Side-chain swaps in a minibinder against a thiol:disulfide interchange protein

The target is a thiol:disulfide interchange protein from Bacteroidota, possibly a single domain of it. The binder is a helical minibinder of 67 residues.

Target sequence: MKRIITLALLITSSVFTFAQDETKVKLPDISLRNLYGETINIQDYGKNDKITILSFWATWCTHCKKELTNINEIYEDWVDEFGVELIAISIDNARNAAKVKPFSDGLGLEFEVLLDSNEELKRAMNVTNIPFTYIIDKSGNIVYKHQGYAEGDEYEIEDKLVELNK

Starting binder: NREEIYDFMEQIIDALADFAENGQGAQRQLEDMLEYLQEEAEEEGDPEIMRMTEALVLMYEMIAAAQ

Predicted complex (target, then binder):
């Protein structure tokens, strides 16, 4: 009886704490360059009436490339159905940043690609290992995160998009 | 080039340290990094780079076996 009451209190306290904290994890005030040299502020995602997927990757990351190419096959359907945009955040360092554009072109990626060459965004968002995926709702709140990729994980993302599209 | 390969080796050394301390959360990323390094080292063809690459793979295998 004491252990059941203690567990219920801890669960209730955790749920209550989350319910009282209006500050879901928010996007940081960080600007990155795209592959064309344009400056994009990350906080603009979540103010554009779209669901945003942030996908952290690098040209050396085999699992990232597999994830992005599999998503790319169904991405047009996601855009049409959910009004989503995917933003691919490269963590390739400054020495390798010049390779990111031709590499993305060679994969046929249709995503916006941003360069996080100094890993400022990666650190600010507590991304440890790639691939790493965030989903941002239309209010700018982070509502999903996932580290890693196995074949078919893109359909967990789709399930989340269905949920958010209500 | 050689400078890019040496820079990437430094990133792998940091990832090996992280894997040794924090376990399997970093393992797949580190395996991807090592695979990439092996391909780049073979394309470069420098014997010193290839020996260093082999040493890093052996370090990974030792850490993985200890996990």
């Amino acid at each position: 009886m004491k252990r059941i009451i203690t567990l219920a209190l801890l669960i209730t306290s955790s749920v209550f704490t989350f319910a009282q904290d209006e500050t879901k994890v928010k996007l940081p005030d960080i600007s990155l360059r795209n592959l064309y040299g344009e400056t994009i502020n990350i906080q603009d995602y979540g103010k554009n009436d779209k669901i945003t997927i942030l996908s952290f990757w690098a040209t050396w990351c085999t699992h990232c490339k597999k994830e992005l190419t599999n998503i790319n096959e169904i991405y047009e359907d996601w855009v049409d159905e959910f009004g989503v945009e995917l933003i691919a955040i490269s963590i390739d360092n400054a020495r390798n940043a010049a390779k990111v554009k031709p590499f993305s072109d060679g994969l046929g990626l249709e995503f916006e690609v941003l360069l996080d060459s100094n890993e400022e965004l990666k650190r600010a968002m507590n991304v440890t290992n790639i691939p790493f995926t965030y989903i941002i709702d239309k209010s700018g709140n982070i509502v999903y995160k996932h580290q890693g990729y196995a074949e078919g994980d893109e359909y967990e993302i789709e399930d989340k998009l269905v949920e958010l599209n209500k | 080039n050689r400078e890019e390969i040496y820079d990437f080796m430094e990133q792998i050394i940091d990832a090996l340290a992280d894997f040794a301390e924090n376990g399997q959360g970093a393992q797949r990323q580190l395996e991807d990094m090592l695979e990439y390094l092996q391909e780049e080292a073979e394309e470069e063809g420098d014997p010193e780079i290839m020996r260093m690459t082999e040493a890093l793979v052996l370090m990974y295998e030792m850490i993985a076996a200890a996990q």

The site on the target includes the stretch from Trp60 to Cys64, a loop from Thr128 to Pro131, the segment from Gln147 to Tyr149, and helical residues such as Arg95, Lys99 and Lys122. The binder faces it with helix 1, helix 2 and the loop between them. Every structure and outcome here comes from computation, and no affinity has been measured. Each variant is built on the current lead, initially the starting binder, and compared with it.

With Q27F introduced, the predicted affinity of the binder for the target falls. Position 27, in helix 2, makes no lasting contact with the target as either glutamine or phenylalanine, so the contacts do not explain the loss. The swap is dropped.

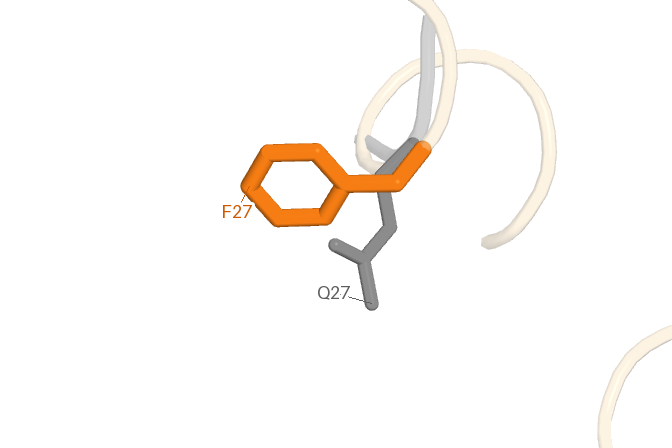
Q27F, with the old side chain in gray and the new one in orange; target residues, blue in these close-ups, are too distant to appear here. Only one of the repeated predictions is pictured each time, with dashes for its possible hydrogen bonds; only those that persist from model to model count as bonds in the text.

If you make R28N+Q29E, predicted binding goes up. In helix 2, the binder's Arg28 only grazes the target's His63 and Tyr149, whereas the shorter Asn28 packs against His63. Binder Glu29 keeps the glutamine's packing on target Trp60, Asn129 and Ile130 and its hydrogen bond to the Ile130 backbone, but loses the one to Asn129. A closer fit at His63 may help, though the two swaps cannot be separated. Both enter the current lead.

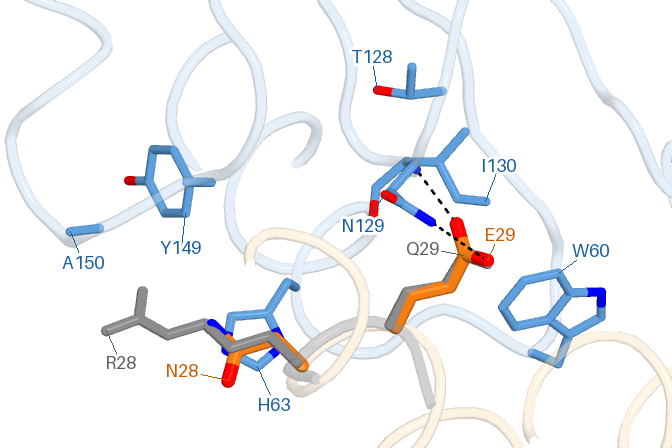
R28N+Q29E, with target residues including Trp60, His63, Asn129, Ile130 and Tyr149.

In this binder, E4P+F8W is predicted to reduce binding. In helix 1, Glu4 has a salt bridge to the target's Lys99, while Pro4 merely brushes target Arg95. Binder Trp8 rests on target Trp60 just as the phenylalanine does. The binder's Glu3 also loses Arg95 and its Asp7 loses a hydrogen bond to target Asn93, although helix 2 gains some contacts. Proline, with no charge or backbone NH, may unsettle this acidic end of the helix, but the larger ring could share the blame. Neither swap is kept.

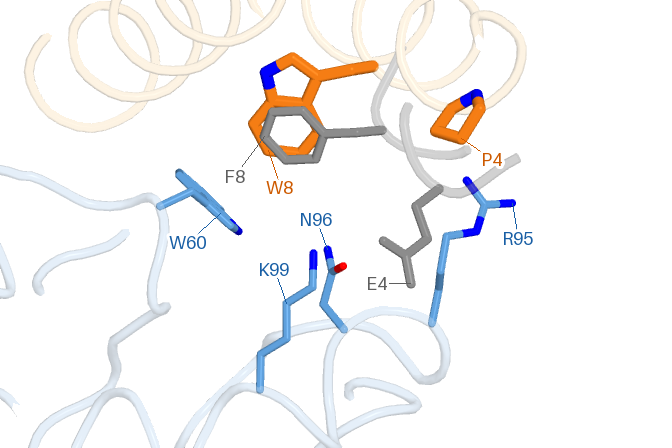
E4P+F8W, with target residues Trp60, Arg95, Asn96 and Lys99.

The modelled grip of the Y36R+E40Y variant on the target loosens sharply. No reliable bound arrangement emerges. In the current lead, Tyr36 of helix 2 packs on the target's Trp60, while the binder's Glu40 has no stable contact. Trading an aromatic partner of Trp60 for a flexible cation is a plausible cause, though the swap at 40 may contribute. The pair is discarded.

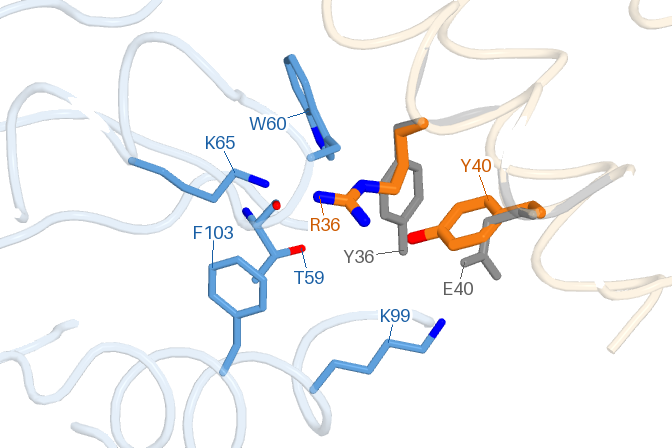
Y36R+E40Y laid onto the earlier pose, with target residues including Trp60, Lys65 and Lys99.

With G25P introduced, computed affinity falls. In the current lead, Gly25 of the binder's loop makes a backbone hydrogen bond to the target's Gln147. Pro25 lacks that bond and only skims target Asn129. Proline restricts the backbone and cannot donate a hydrogen bond, so this turn probably benefits from the freedom of glycine, which stays.

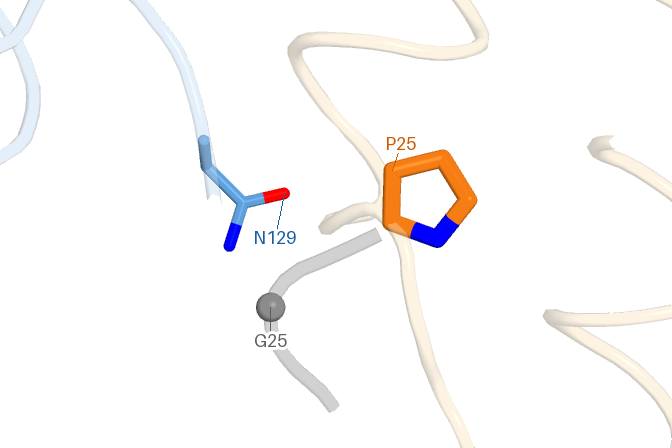
G25P beside target Asn129, with the old binder laid onto the new pose.

If you make A15K, binding is expected to go up. Ala15, in helix 1, has no steady contact with the target. The long lysine reaches the target's loop and hydrogen bonds to the Thr128 backbone and to Asn129. The binder's Asn28 also gains hydrogen bonds to target His63 and the Tyr149 backbone. These gains appear to outweigh the loss of binder Glu4's salt bridge to Lys99 and some of Asp7's contacts with Asn93 and Arg95. Lys15 joins the current lead.

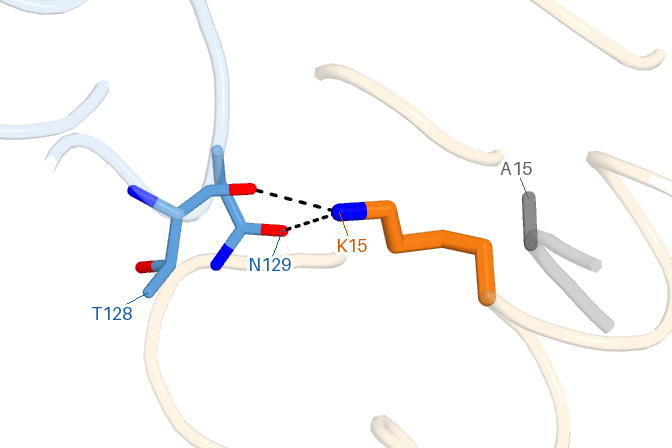
A15K, with target residues Thr128 and Asn129.

In this binder, E3Q+K15Y greatly reduces predicted binding. The model finds no convincing placement for the variant. The swaps remove the charge behind binder Glu3's salt bridge to target Arg95, along with the amine that binder Lys15 offers to Thr128 and Asn129. A rigid ring may be a poor substitute for a flexible donor, but either change could matter. Both are dropped.

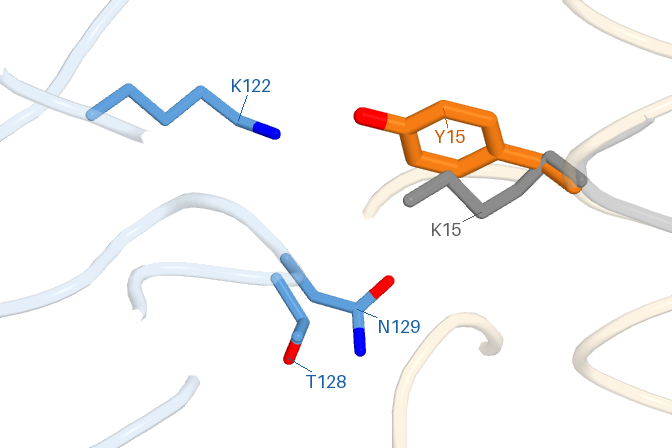
K15Y laid onto the earlier pose, with target residues Lys122, Thr128 and Asn129.

The predicted grip of the K15N+E29Q variant loosens. The binder's Asn15 hardly reaches target Asn129 and makes neither of the lysine's hydrogen bonds. Binder Gln29 restores a hydrogen bond to Asn129, and helix 1 regains links to target Lys99 and Asn93. However, the binder's Asn28 loses its hydrogen bonds and its Asp7 loses the salt bridge to Arg95. Asparagine is probably too short for position 15, though its effect is not isolated. The current lead stands.

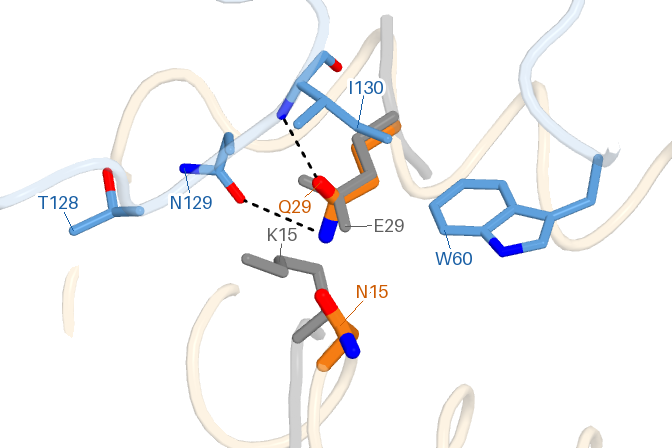
K15N+E29Q, with target residues Trp60, Thr128, Asn129 and Ile130.

With D32S+Y36L introduced, predicted affinity falls steeply, and the complex cannot be modelled with confidence. In the current lead, Asp32 of helix 2 packs on the target's Cys61, Thr62 and His63, hydrogen bonding to the backbone of the last two and to the His63 side chain. A carboxylate suits the exposed NH groups at the start of a helix, and serine is unlikely to replace it. Leucine also removes the binder's aromatic ring at 36, next to Trp60. The blame cannot be divided, and neither swap is kept.

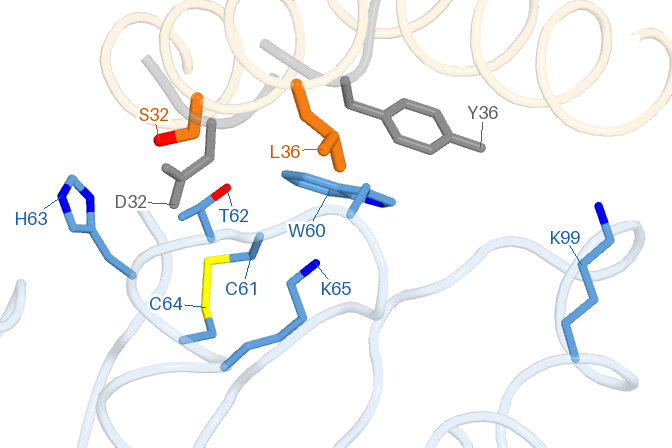
D32S+Y36L, with target residues including Trp60, Cys61, Thr62 and His63.

If you make N28Q+D32T, computed binding goes far down. Again there is no trustworthy pose. The binder's Asn28 normally packs on target His63 and Pro131 and hydrogen bonds to His63 and the Tyr149 backbone. Glutamine would carry that amide one carbon further out, while threonine removes the carboxylate at binder position 32. Both variants lacking Asp32 fare badly, which suggests it is an anchor, but each has a second swap. This pair is also set aside.

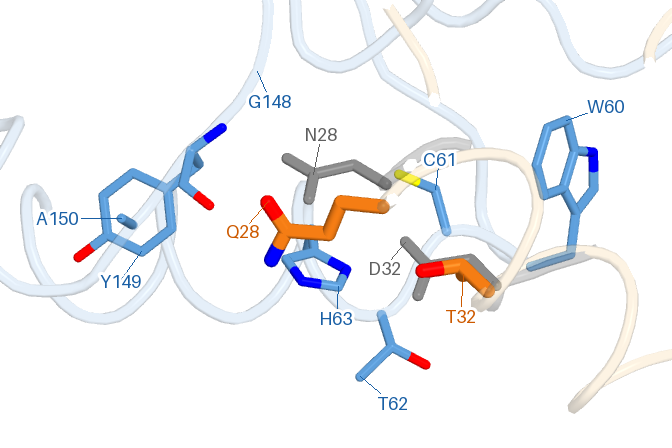
N28Q+D32T laid onto the earlier pose, with target residues including Thr62, His63 and Tyr149.

In this binder, N1D+A26G boosts predicted binding. The binder's first residue has no lasting target contact in either form. In its loop, Ala26 lightly touches target Asn129, and Gly26 lightly touches Asn129 and Gln147. Binder Glu29 actually loses its hydrogen bond to the Ile130 backbone, so the contacts offer little explanation. Glycine might ease the turn, or aspartate might stabilize the start of helix 1. Both pass into the current lead.

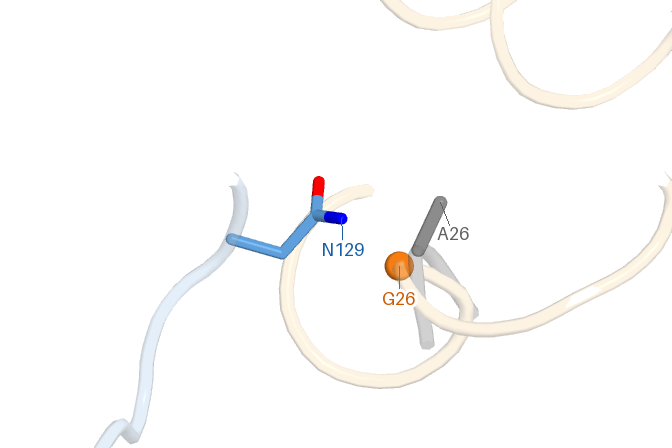
A26G, with target residue Asn129.

The grip of the E29K variant is predicted to loosen drastically. No dependable docked structure results. The binder's Glu29 sits against target Trp60, Asn129 and Ile130, and lysine both lengthens the side chain and reverses its charge. Since neutral glutamine also docks here, the likely trouble is the added length or a positive charge near the target's Lys122 and the binder's own Lys15. Glu29 stays.

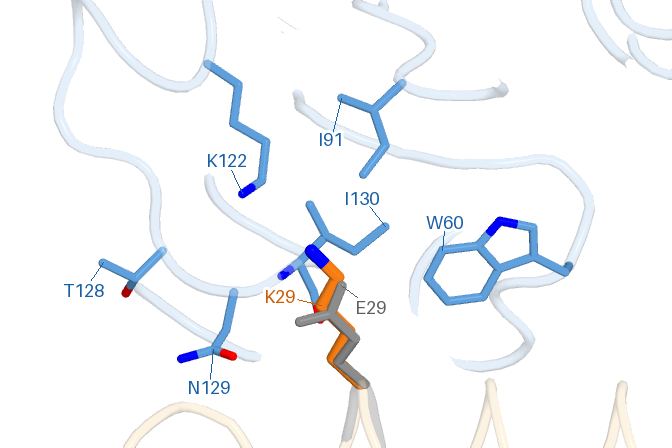
E29K laid onto the earlier pose, with target residues including Trp60, Lys122, Asn129 and Ile130.

With K15R introduced, modelled affinity falls. The binder's Arg15 forms a salt bridge to target Glu119 but gives up the hydrogen bonds to Thr128 and Asn129. Like the lysine, it lies near the like-charged target Lys122. Binder Asp7 and Glu29 gain hydrogen bonds, while Asn28 comes off target Pro131. Positive charge alone seems insufficient at 15, and the lysine's fit to the target loop probably matters more. Lysine is retained.

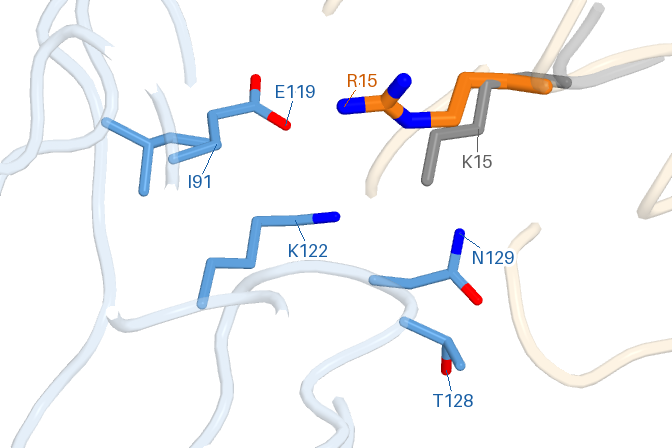
K15R, with target residues including Glu119, Lys122, Thr128 and Asn129.

If you make G26T, predicted binding goes down markedly. The binder's Thr26 packs on target Asn129, which glycine only brushes, and binder Glu29 recovers its bond to the Ile130 backbone. Yet binder Asn28 loses its packing on target Pro131. A branched side chain may crowd or strain the turn, so the extra contact need not be a benefit. The swap is dropped.

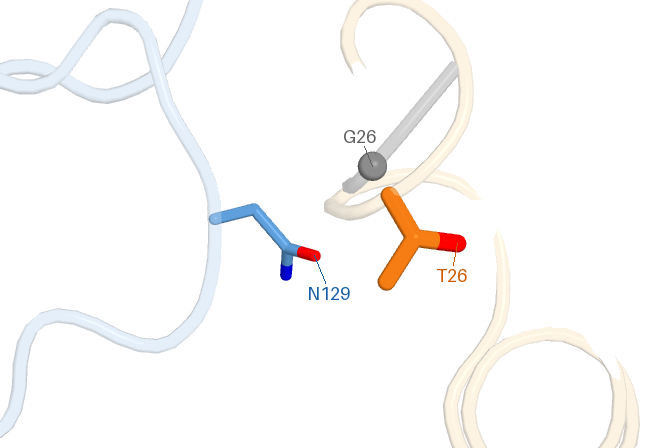
G26T, with target residue Asn129.

In this binder, E29D is expected to reduce binding severely. The binder's Asp29 still packs on target Trp60 and Asn129 and makes hydrogen bonds with Asn129 and the Ile130 backbone, but it no longer packs on Ile130, and the binder shifts. Its Lys15 leaves target Thr128 and Asn129 for Glu119, and its Asn28 loses the hydrogen bond to His63. With the charge unchanged, the shorter side chain presumably forces the move. Glutamate is kept.

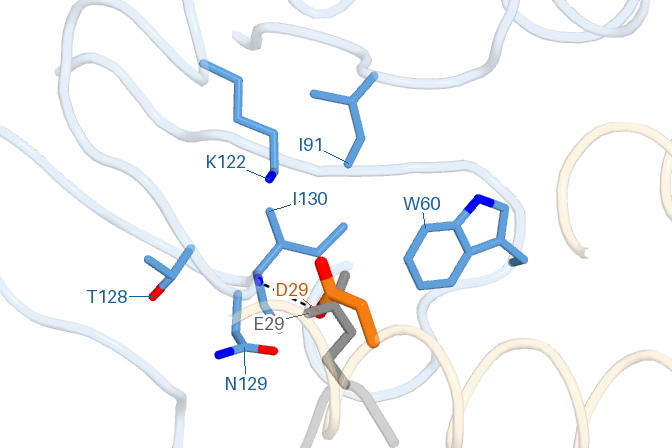
E29D, with target residues including Trp60, Thr128, Asn129 and Ile130.

The computed grip of the G25W+E35I variant loosens greatly. The binder's Gly25 only skirts target Asn129 and Gln147, whereas Trp25 packs on Gln147 and Phe18. In helix 2, Glu35 grazes target Thr62, while Ile35 packs on target Ile5. The pose shifts, binder Asn28 loses Pro131, and binder Met50 meets target Met1. The new contacts with the target's greasy N-terminal segment apparently do not make up for the disturbed fit. Neither swap is isolated, and neither is kept.

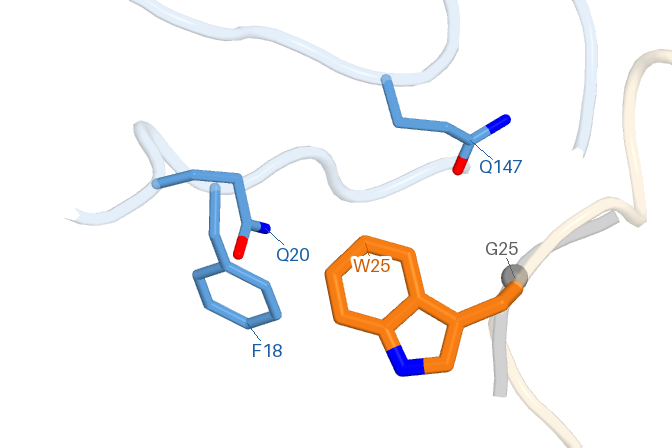
G25W with target residues Phe18, Gln20 and Gln147, the old binder laid onto the new pose.

The best design overall carries N1D+A15K+A26G+R28N+Q29E. It is predicted to bind far better than the starting binder, and its interface is modelled with confidence.

Final binder: DREEIYDFMEQIIDKLADFAENGQGGQNELEDMLEYLQEEAEEEGDPEIMRMTEALVLMYEMIAAAQ

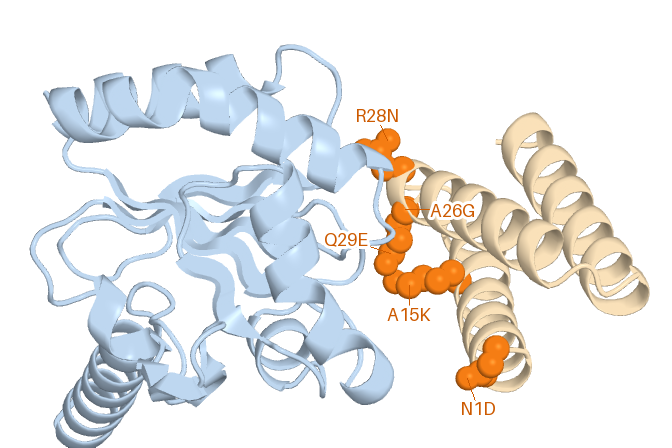
The final complex, with the target in pale blue, the binder in pale orange and the side chains that differ from the start as orange spheres.

The predictions favor a binder that surrounds the target's Trp60 with hydrophobic side chains, here Phe8, Met33 and Tyr36, and meets the target's Thr62 and His63 with an aspartate at 32. They favor a short amide at binder position 28 for His63, Pro131 and Tyr149, though the evidence for 28, 32 and 36 comes from paired swaps. Position 29 does best with a side chain of glutamate's length against target Trp60, Asn129 and Ile130. Position 15 does best with lysine reaching Thr128 and Asn129. Acidic residues early in helix 1, notably Asp7, complement the target's Arg95, and the binder's loop fares best with glycines at 25 and 26.

The predictions argue against proline or bulk in that loop, lysine or aspartate at 29, arginine at 15 and phenylalanine at 27. They also caution against giving up Asp32 or Tyr36, and against new contacts that come at the cost of the fit around the target's His63, Asn129 and Pro131.